Mutational analysis of a minibinder against BolA

The target was the DNA-binding transcriptional regulator BolA from Alphaproteobacteria.

Target sequence: MNESTIYKKLNDYLSPSFLKVVNESDKHANHKGSPGTGNSHFYVEIQSKELTKISRLDGQRKIFKILEKEMKEGIHALSIKIIY

Starting binder sequence: GEDREELDRLAEAILERQPEVTLYPPGIPKRDSGFESEEERREFEELMDRYAVIIFDPKLKRLAYMLQGAGDSPEVRRLVRRARRLLEKVLSQ

This is the structural model for those sequences.
Amino acid sequence: MNESTIYKKLNDYLSPSFLKVVNESDKHANHKGSPGTGNSHFYVEIQSKELTKISRLDGQRKIFKILEKEMKEGIHALSIKIIY
Amino acid sequence: GEDREELDRLAEAILERQPEVTLYPPGIPKRDSGFESEEERREFEELMDRYAVIIFDPKLKRLAYMLQGAGDSPEVRRLVRRARRLLEKVLSQ
């Protein structure tokens, strides 16, 4: 599971006008408790009409739910910035 | 409950100030958490899975898995109260 998987899924579910997904695993490879395998730390920046119609908290919850499988299978940390 | 609703309100206020949020997968530390049985542990893990956990400070990462729980377990209630106090400290800056 990698940044392309995350990109495709968010694009399919939210039809964003802007979507950036960055694999930041290398920045965290030396942290204690971090998996040393890569593909564990990701940054997402997203703008979508659907997300602008709900609260900030519900927006974060929606993205978490869309990526729930990926969060359980390999993502150690997912940083999300929603652009309004 | 009331603590859950308060945590949601505090989380919303924090997101207004800090729009980038780090999410961690649901789970509990493997250290002894005071559970008396594996069933209690599984039940706590299911409660953790039901909530989106808002991460607003790297120093609070471990507390980010403290969810607005059902409130009936003494351990979950204690974790929720700690999360609320930390969010209140963050908001009082």
């Amino acid at each position: 599971m990698n940044e392309s998987t995350i990109y495709k899924k968010l694009n399919d579910y939210l039809s964003p006008s802007f979507l950036k997904v960055v694999n930041e695993s290398d920045k965290h490879a030396n942290h204690k408790g971090s998996p040393g395998t890569g593909n564990s730390h990701f940054y997402v920046e997203i703008q979508s009409k659907e997300l602008t119609k709900i609260s900030r908290l519900d927006g974060q919850r929606k993205i978490f739910k869309i990526l729930e499988k990926e969060m359980k299978e390999g993502i150690h940390a997912l940083s999300i910035k929603i652009i309004y | 409950g009331e603590d859950r609703e308060e945590l949601d309100r505090l989380a919303e206020a924090i997101l207004e100030r800090q729009p980038e949020v780090t999410l961690y997968p649901p789970g509990i530390p493997k250290r002894d958490s005071g559970f008396e049985s594996e069933e209690e542990r599984r039940e706590f893990e299911e409660l953790m899975d039901r909530y989106a956990v808002i991460i607003f400070d790297p120093k609070l990462k471990r507390l980010a898995y403290m969810l607005q729980g059902a409130g009936d377990s003494p351990e979950v209630r204690r974790l929720v109260r700690r999360a609320r106090r930390l969010l209140e400290k963050v908001l009082s800056q």

All structures and effects on binding were predicted computationally, and none was measured.

1. Alanine in place of the binder's Glu12, with glycine in place of Ala52, reduced predicted binding relative to the starting design. Glu12, in the first helix, had rested against target Arg56 and hydrogen-bonded to the backbone of Arg56 and Leu57, while Ala52, in the second helix, had no stable target contact. Alanine cannot form those bonds and glycine can destabilize a helix, but the variant could not be placed reliably, so the cause remained uncertain. Neither mutation was kept.

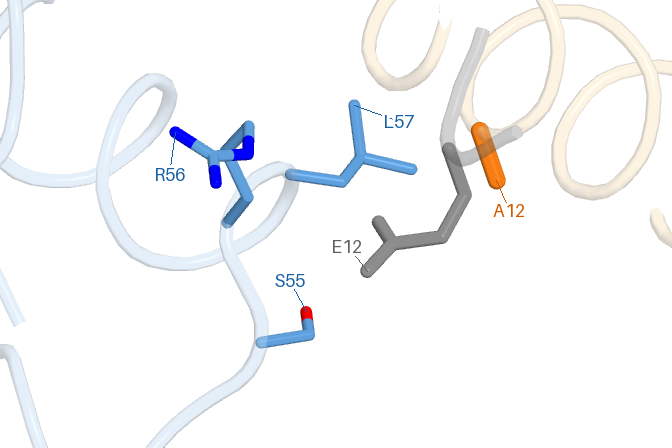
Alanine (new side chain, orange) in place of Glu12 (old side chain, gray), with target Ser55, Arg56 and Leu57 (blue). Dashes in these pictures mark polar contacts in a single prediction; the description keeps to bonds found in a majority of the models.

2. With lysine in place of Ile28 and aspartate in place of Lys59, computed binding went up, and this variant became the running best. Neither original residue had engaged the target consistently. The binder shifted, and its loop residue Lys28 grazed target Lys72, while Asp59, in the third helix, made no lasting contact. These contacts did not explain the gain.

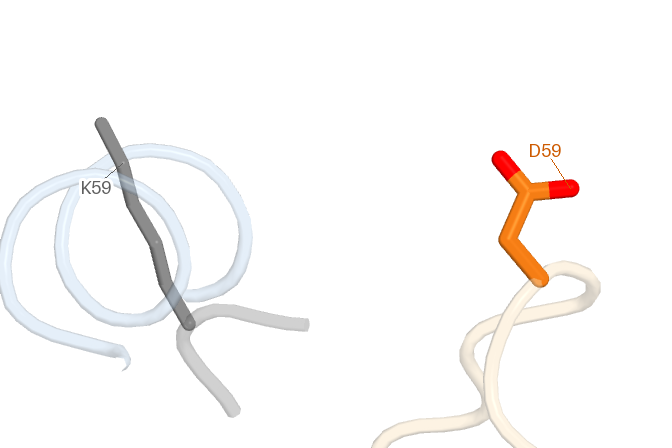
Aspartate in place of Lys59, with the previous binder superimposed on the new pose.

3. Phenylalanine in place of Asp8, with glutamate in place of Phe44, was predicted to be damaging and was dropped. The binder moved, and position 8, in the first helix, still lay against target Leu57 but lost its salt bridge to Arg61. That loss was a plausible cause, although position 44, off the interface in the second helix, could have contributed.

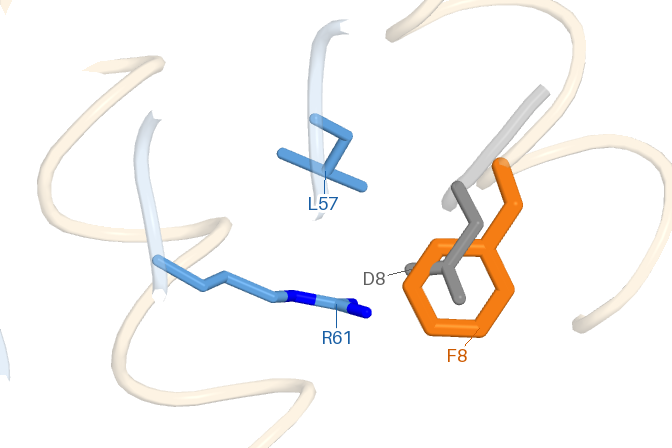
Phenylalanine in place of Asp8, with target Leu57 and Arg61.

4. Lysine in place of Thr22 gave weaker predicted binding, so threonine stayed. This residue of the binder's strand had hydrogen-bonded to target Ser79, whereas lysine only brushed Leu78 and Ser79. A short hydroxyl-bearing side chain probably suited the adjacent target strand better than a long, charged one.

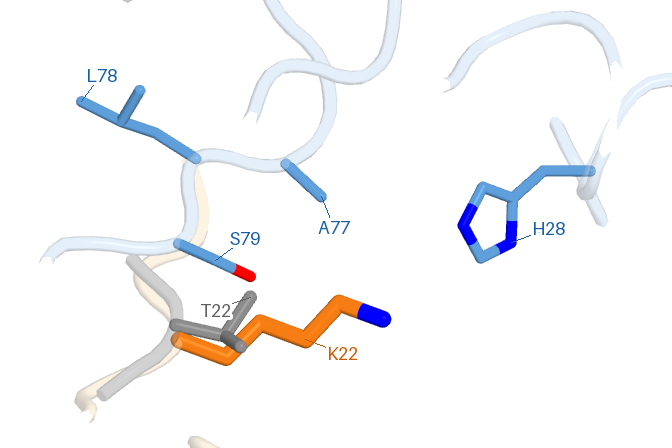
Lysine in place of Thr22, with target His28, Ala77, Leu78 and Ser79.

5. With tyrosine in place of Arg62, predicted binding was much stronger, making this the running best. The arginine, in the third helix, had sat near the like charge of target Lys72. Tyrosine instead nestled against target Leu57, Gln60, Arg61 and Phe64 and hydrogen-bonded to Gln60, while binder Asp59 gained a backbone hydrogen bond to Arg61. The gain probably came from exchanging a repulsive charge for a ring that covered the target helix and also offered it a polar partner.

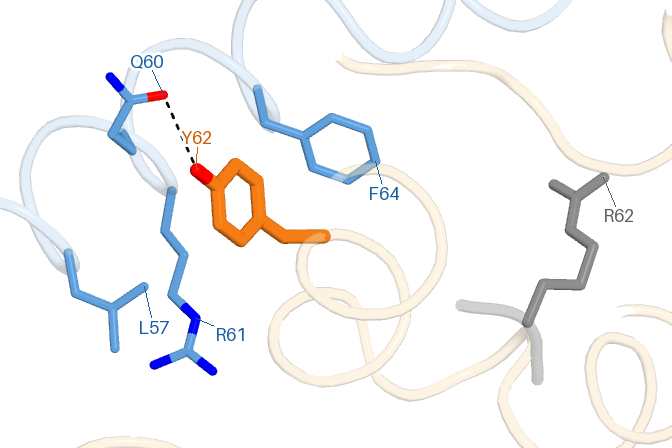
Tyrosine in place of Arg62, with target Leu57, Gln60, Arg61 and Phe64 and the previous binder superimposed on the new pose.

6. Tyrosine in place of Lys28 left predicted binding unchanged and was not adopted. Both side chains leaned on target His76, suggesting that a ring offered this loop contact nothing beyond what lysine already supplied.

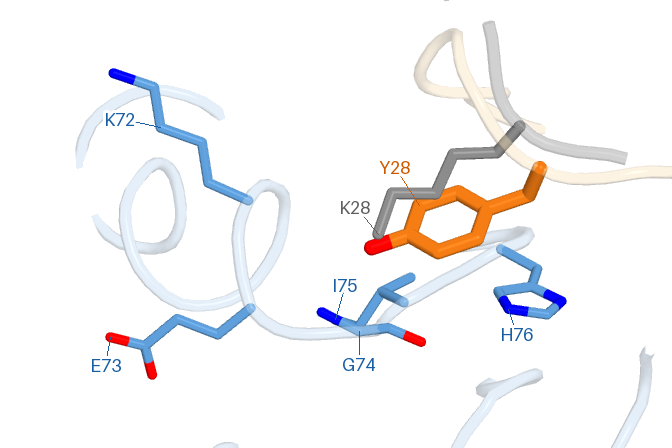
Tyrosine in place of Lys28, with target residues Lys72 through His76.

7. Aspartate in place of Pro19 was predicted to be tolerated, and the running best stood. Proline, in the loop before the binder's strand, had skimmed target Gln60, Ile80, Lys81 and Ile82. Aspartate stayed similarly peripheral, lightly touching the last three without forming a salt bridge to Lys81.

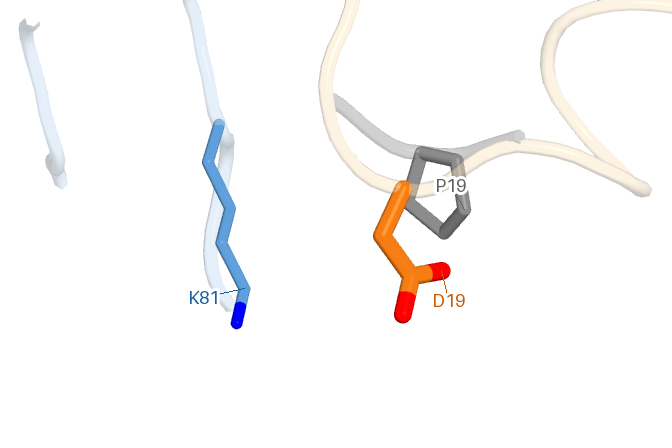
Aspartate in place of Pro19, with target Lys81.

8. Glutamate in place of Phe56, with glutamine in place of Ala64, made little difference to computed binding, and neither was retained. The two binder positions, in a loop and the third helix respectively, had no persistent target contact before or after mutation, consistent with their accepting polar side chains.

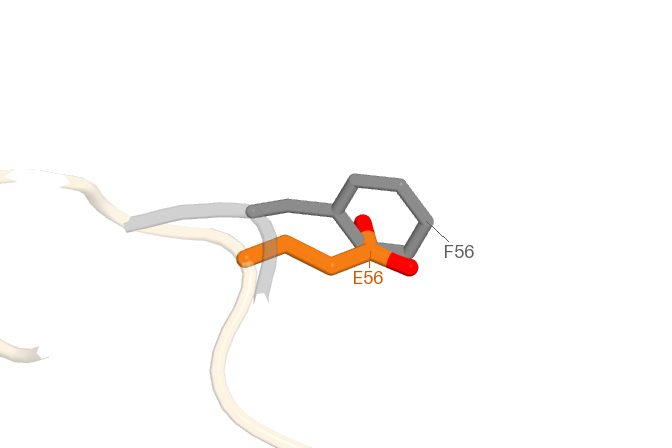
Glutamate in place of the binder's Phe56.

9. With glutamate in place of Pro19 and serine in place of Pro29, predicted binding was essentially unchanged, and both prolines stayed. Glu19 formed a salt bridge with target Lys81, which the shorter aspartate had not, while loop position 29 remained off the interface. Binder Glu20 meanwhile exchanged its contact with Lys81 for one with Ser79, possibly offsetting the new charge pair.

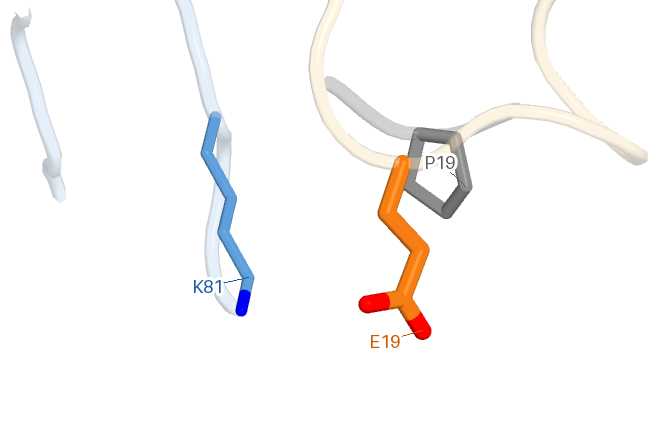
Glutamate in place of Pro19, with target Lys81.

10. Arginine in place of Asp8, with phenylalanine in place of Leu23, was predicted to be severely damaging and was discarded. Arg8 paired with target Asp58 but brought a positive charge close to Arg61, the former partner of Asp8. On the binder's strand, Phe23 preserved the contacts with target Phe64 and Ile80 and the backbone bond to Leu78. Binder Asp59 lost its backbone bond to Arg61, and Pro58 its contact with Lys65. Repulsion, the bulkier ring or both may have been responsible.

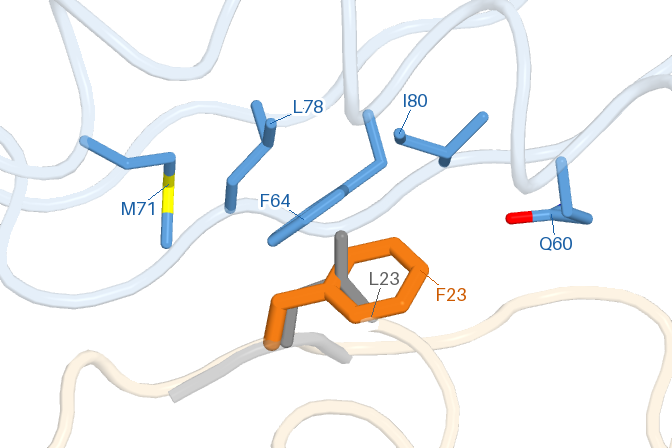
Phenylalanine in place of Leu23, with target Gln60, Phe64, Met71, Leu78 and Ile80.

11. With valine in place of both Glu20 and Pro29, computed binding went down sharply, and the pair was rejected. Like glutamate, Val20 lay against target Tyr43 and Lys81, and it added Ser79, while position 29 still lacked a stable partner. The binder shifted, and its Thr22 lost contact with target Ala77. The contacts did not readily explain so large a decline, although the branched valines may have reshaped their loops.

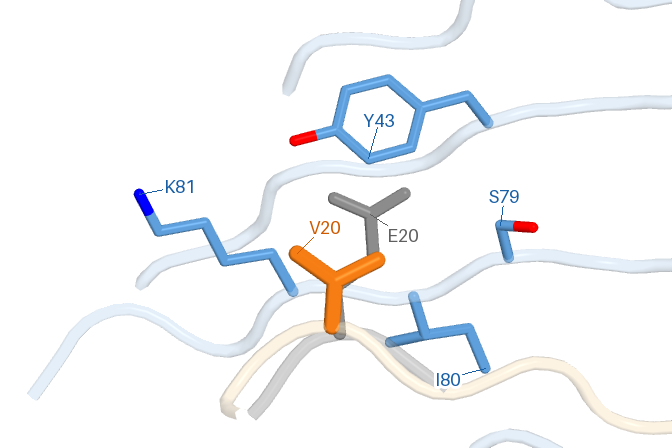
Valine in place of Glu20, with target Tyr43, Ser79, Ile80 and Lys81.

12. Glycine in place of Lys28, with valine in place of Leu63, greatly reduced predicted binding and was not carried forward. The binder repositioned, position 28 lost its contact with target His76, and position 63 no longer grazed Leu57 and Arg61. Glycine may have loosened the loop, and valine, a poorer helix former than leucine, may have disturbed the helix carrying Tyr62, but the effects could not be separated.

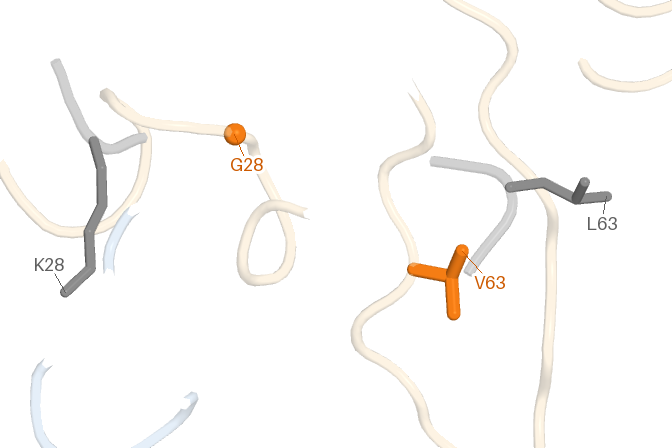
Glycine in place of Lys28 and valine in place of Leu63, with the previous binder superimposed on the new pose.

13. Valine in place of Thr22, with arginine in place of Tyr62, gave far weaker predicted binding, and neither was kept. In a shifted pose, Val22 still touched target Ala77 and Ser79 but lacked the hydroxyl to bond with Ser79. Arg62 retained none of tyrosine's contacts with the target helix. Since variant 5 had isolated the opposite exchange, losing tyrosine probably explained much of the decline.

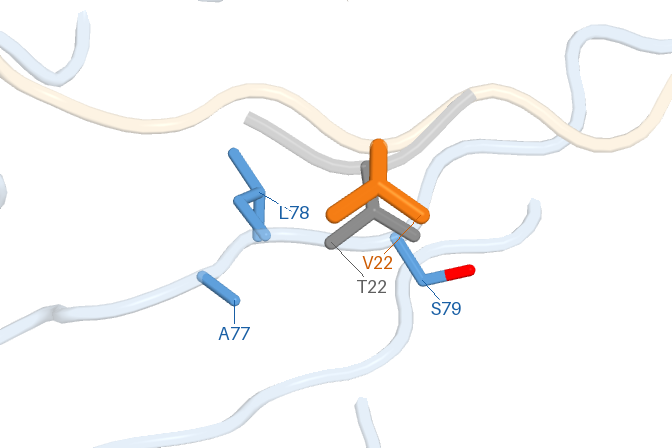
Valine in place of Thr22, with target Ala77, Leu78 and Ser79.

14. Tryptophan in place of Glu16 was predicted to be tolerated but did not displace the running best. Glutamate, in the first helix, had only just reached target Arg56, whereas tryptophan lay against it. The fuller contact brought no evident benefit, perhaps because it was at the margin of the interface.

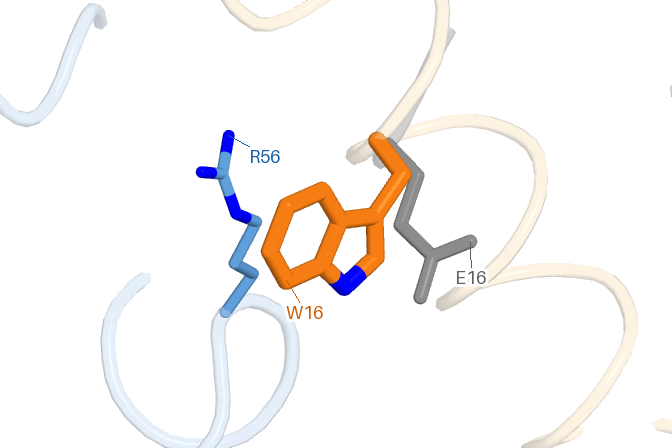
Tryptophan in place of Glu16, with target Arg56.

15. With glycine in place of Asp59, computed binding held about level, and aspartate was retained. In the running best, Asp59 formed salt bridges with target Arg61 and Lys65. Glycine gave these up but preserved the backbone hydrogen bond to Arg61, suggesting that the charge pairs made little net contribution.

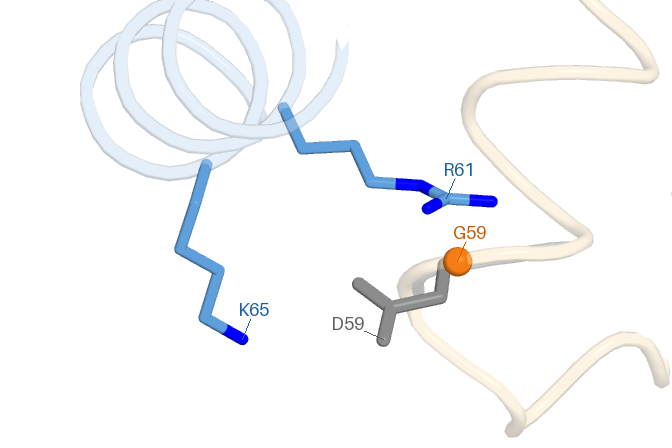
Glycine in place of Asp59, with target Arg61 and Lys65.

16. Lysine in place of Phe56, with methionine in place of Ala64, was predicted to be advantageous and became the running best. Neither position contacted the target consistently before or after, and the only new interaction put binder Arg4 near the like charge of target Arg61. The contacts therefore did not account for the gain. Any indirect effect presumably depended on these particular side chains, since variant 8 had changed the same positions without benefit.

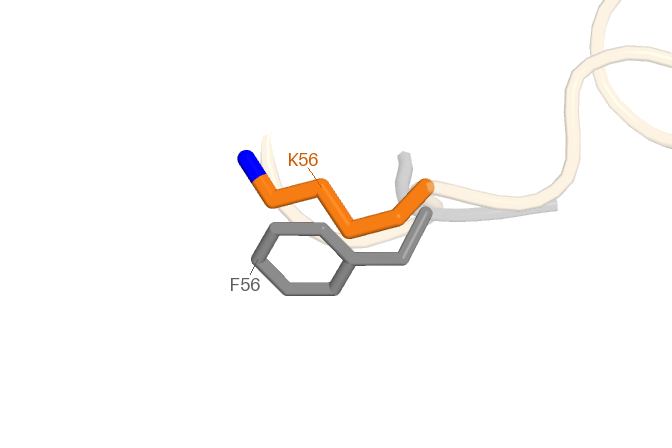
Lysine in place of the binder's Phe56.

17. Phenylalanine in place of Leu15 reduced predicted binding, so leucine remained. Both side chains reached from the first helix to target Arg56, Leu57 and Gln60. With the ring present, however, binder Glu12 lost its hydrogen bond to the Leu57 backbone, and binder Val21 lost its backbone pairing with target Ile80. The added bulk probably pushed these neighboring contacts out of alignment.

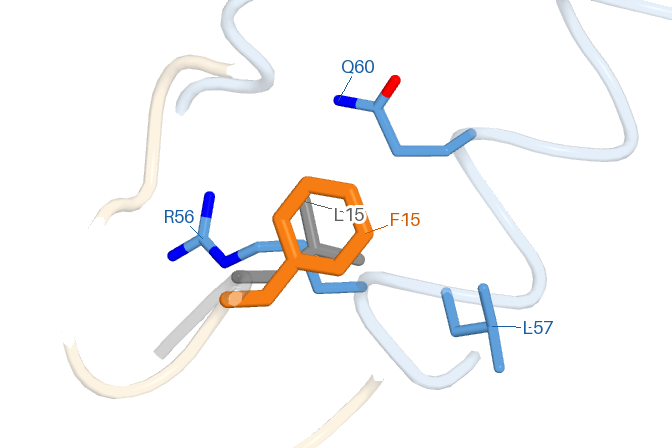
Phenylalanine in place of Leu15, with target Arg56, Leu57 and Gln60.

18. With tyrosine in place of Arg31, predicted binding was about the same, and the mutation was not adopted. The arginine, in a binder loop, had brushed target His31 and Lys32, whereas tyrosine settled against His28, His31 and His41. Covering this histidine patch apparently added little.

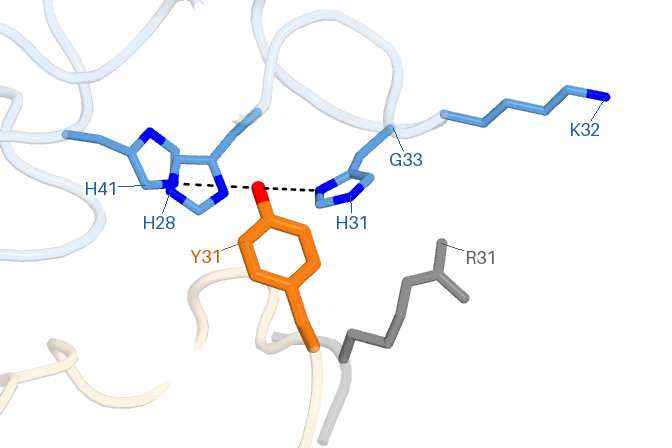
Tyrosine in place of binder Arg31, with target His28, His31, Lys32, Gly33 and His41.

19. Proline in place of Lys30, with leucine in place of Ile55, was predicted to be tolerated, leaving the running best as it was. Both positions lay in binder loops and had no sustained target contact with either side chain.

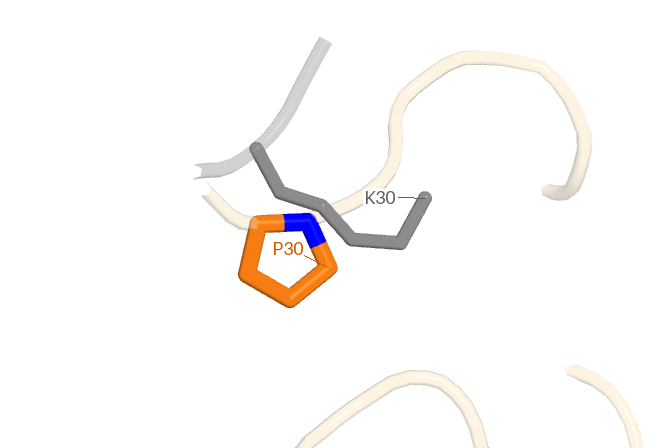
Proline in place of the binder's Lys30.

The best design overall was variant 16, which had a confidently modelled interface and much stronger predicted binding than the start. It carried lysine in place of Ile28 and of Phe56, aspartate in place of Lys59, tyrosine in place of Arg62 and methionine in place of Ala64.

Final binder sequence: GEDREELDRLAEAILERQPEVTLYPPGKPKRDSGFESEEERREFEELMDRYAVIIKDPDLKYLMYMLQGAGDSPEVRRLVRRARRLLEKVLSQ

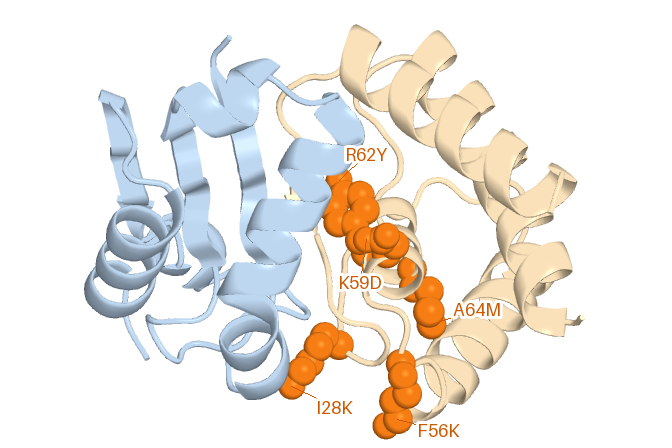
The final complex, with the target in pale blue, the binder in pale orange and side chains that differ from the start as orange spheres.

The predictions favored a binder that covered the BolA helix around Leu57, Gln60, Arg61 and Phe64 while pairing with the nearby strand. Against the helix, the clearest preference was for tyrosine over arginine at binder position 62, combining aromatic packing with a hydrogen bond. Leucine was favored over a larger ring at position 15. Acidic residues at 8 and 12, facing target Arg61 and the Leu57 backbone, also appeared useful, though only double mutations tested them. Along the strand, binder Val21 and Leu23 made backbone bonds to target Ile80 and Leu78, and position 22 favored threonine, which bonded to Ser79. Either lysine or tyrosine at 28 served against target His76.

The predictions argued against lysine at 22 and, with less certainty because the mutations came in pairs, against arginine at 8, phenylalanine at 23, glycine at 28 and valine at 20, 29 or 63. Extra aromatic contacts at 16 or 31 and salt bridges from 19 or 59 scarcely altered computed binding, so preserving the fit at the central helix and strand appeared to matter more than adding contacts around them.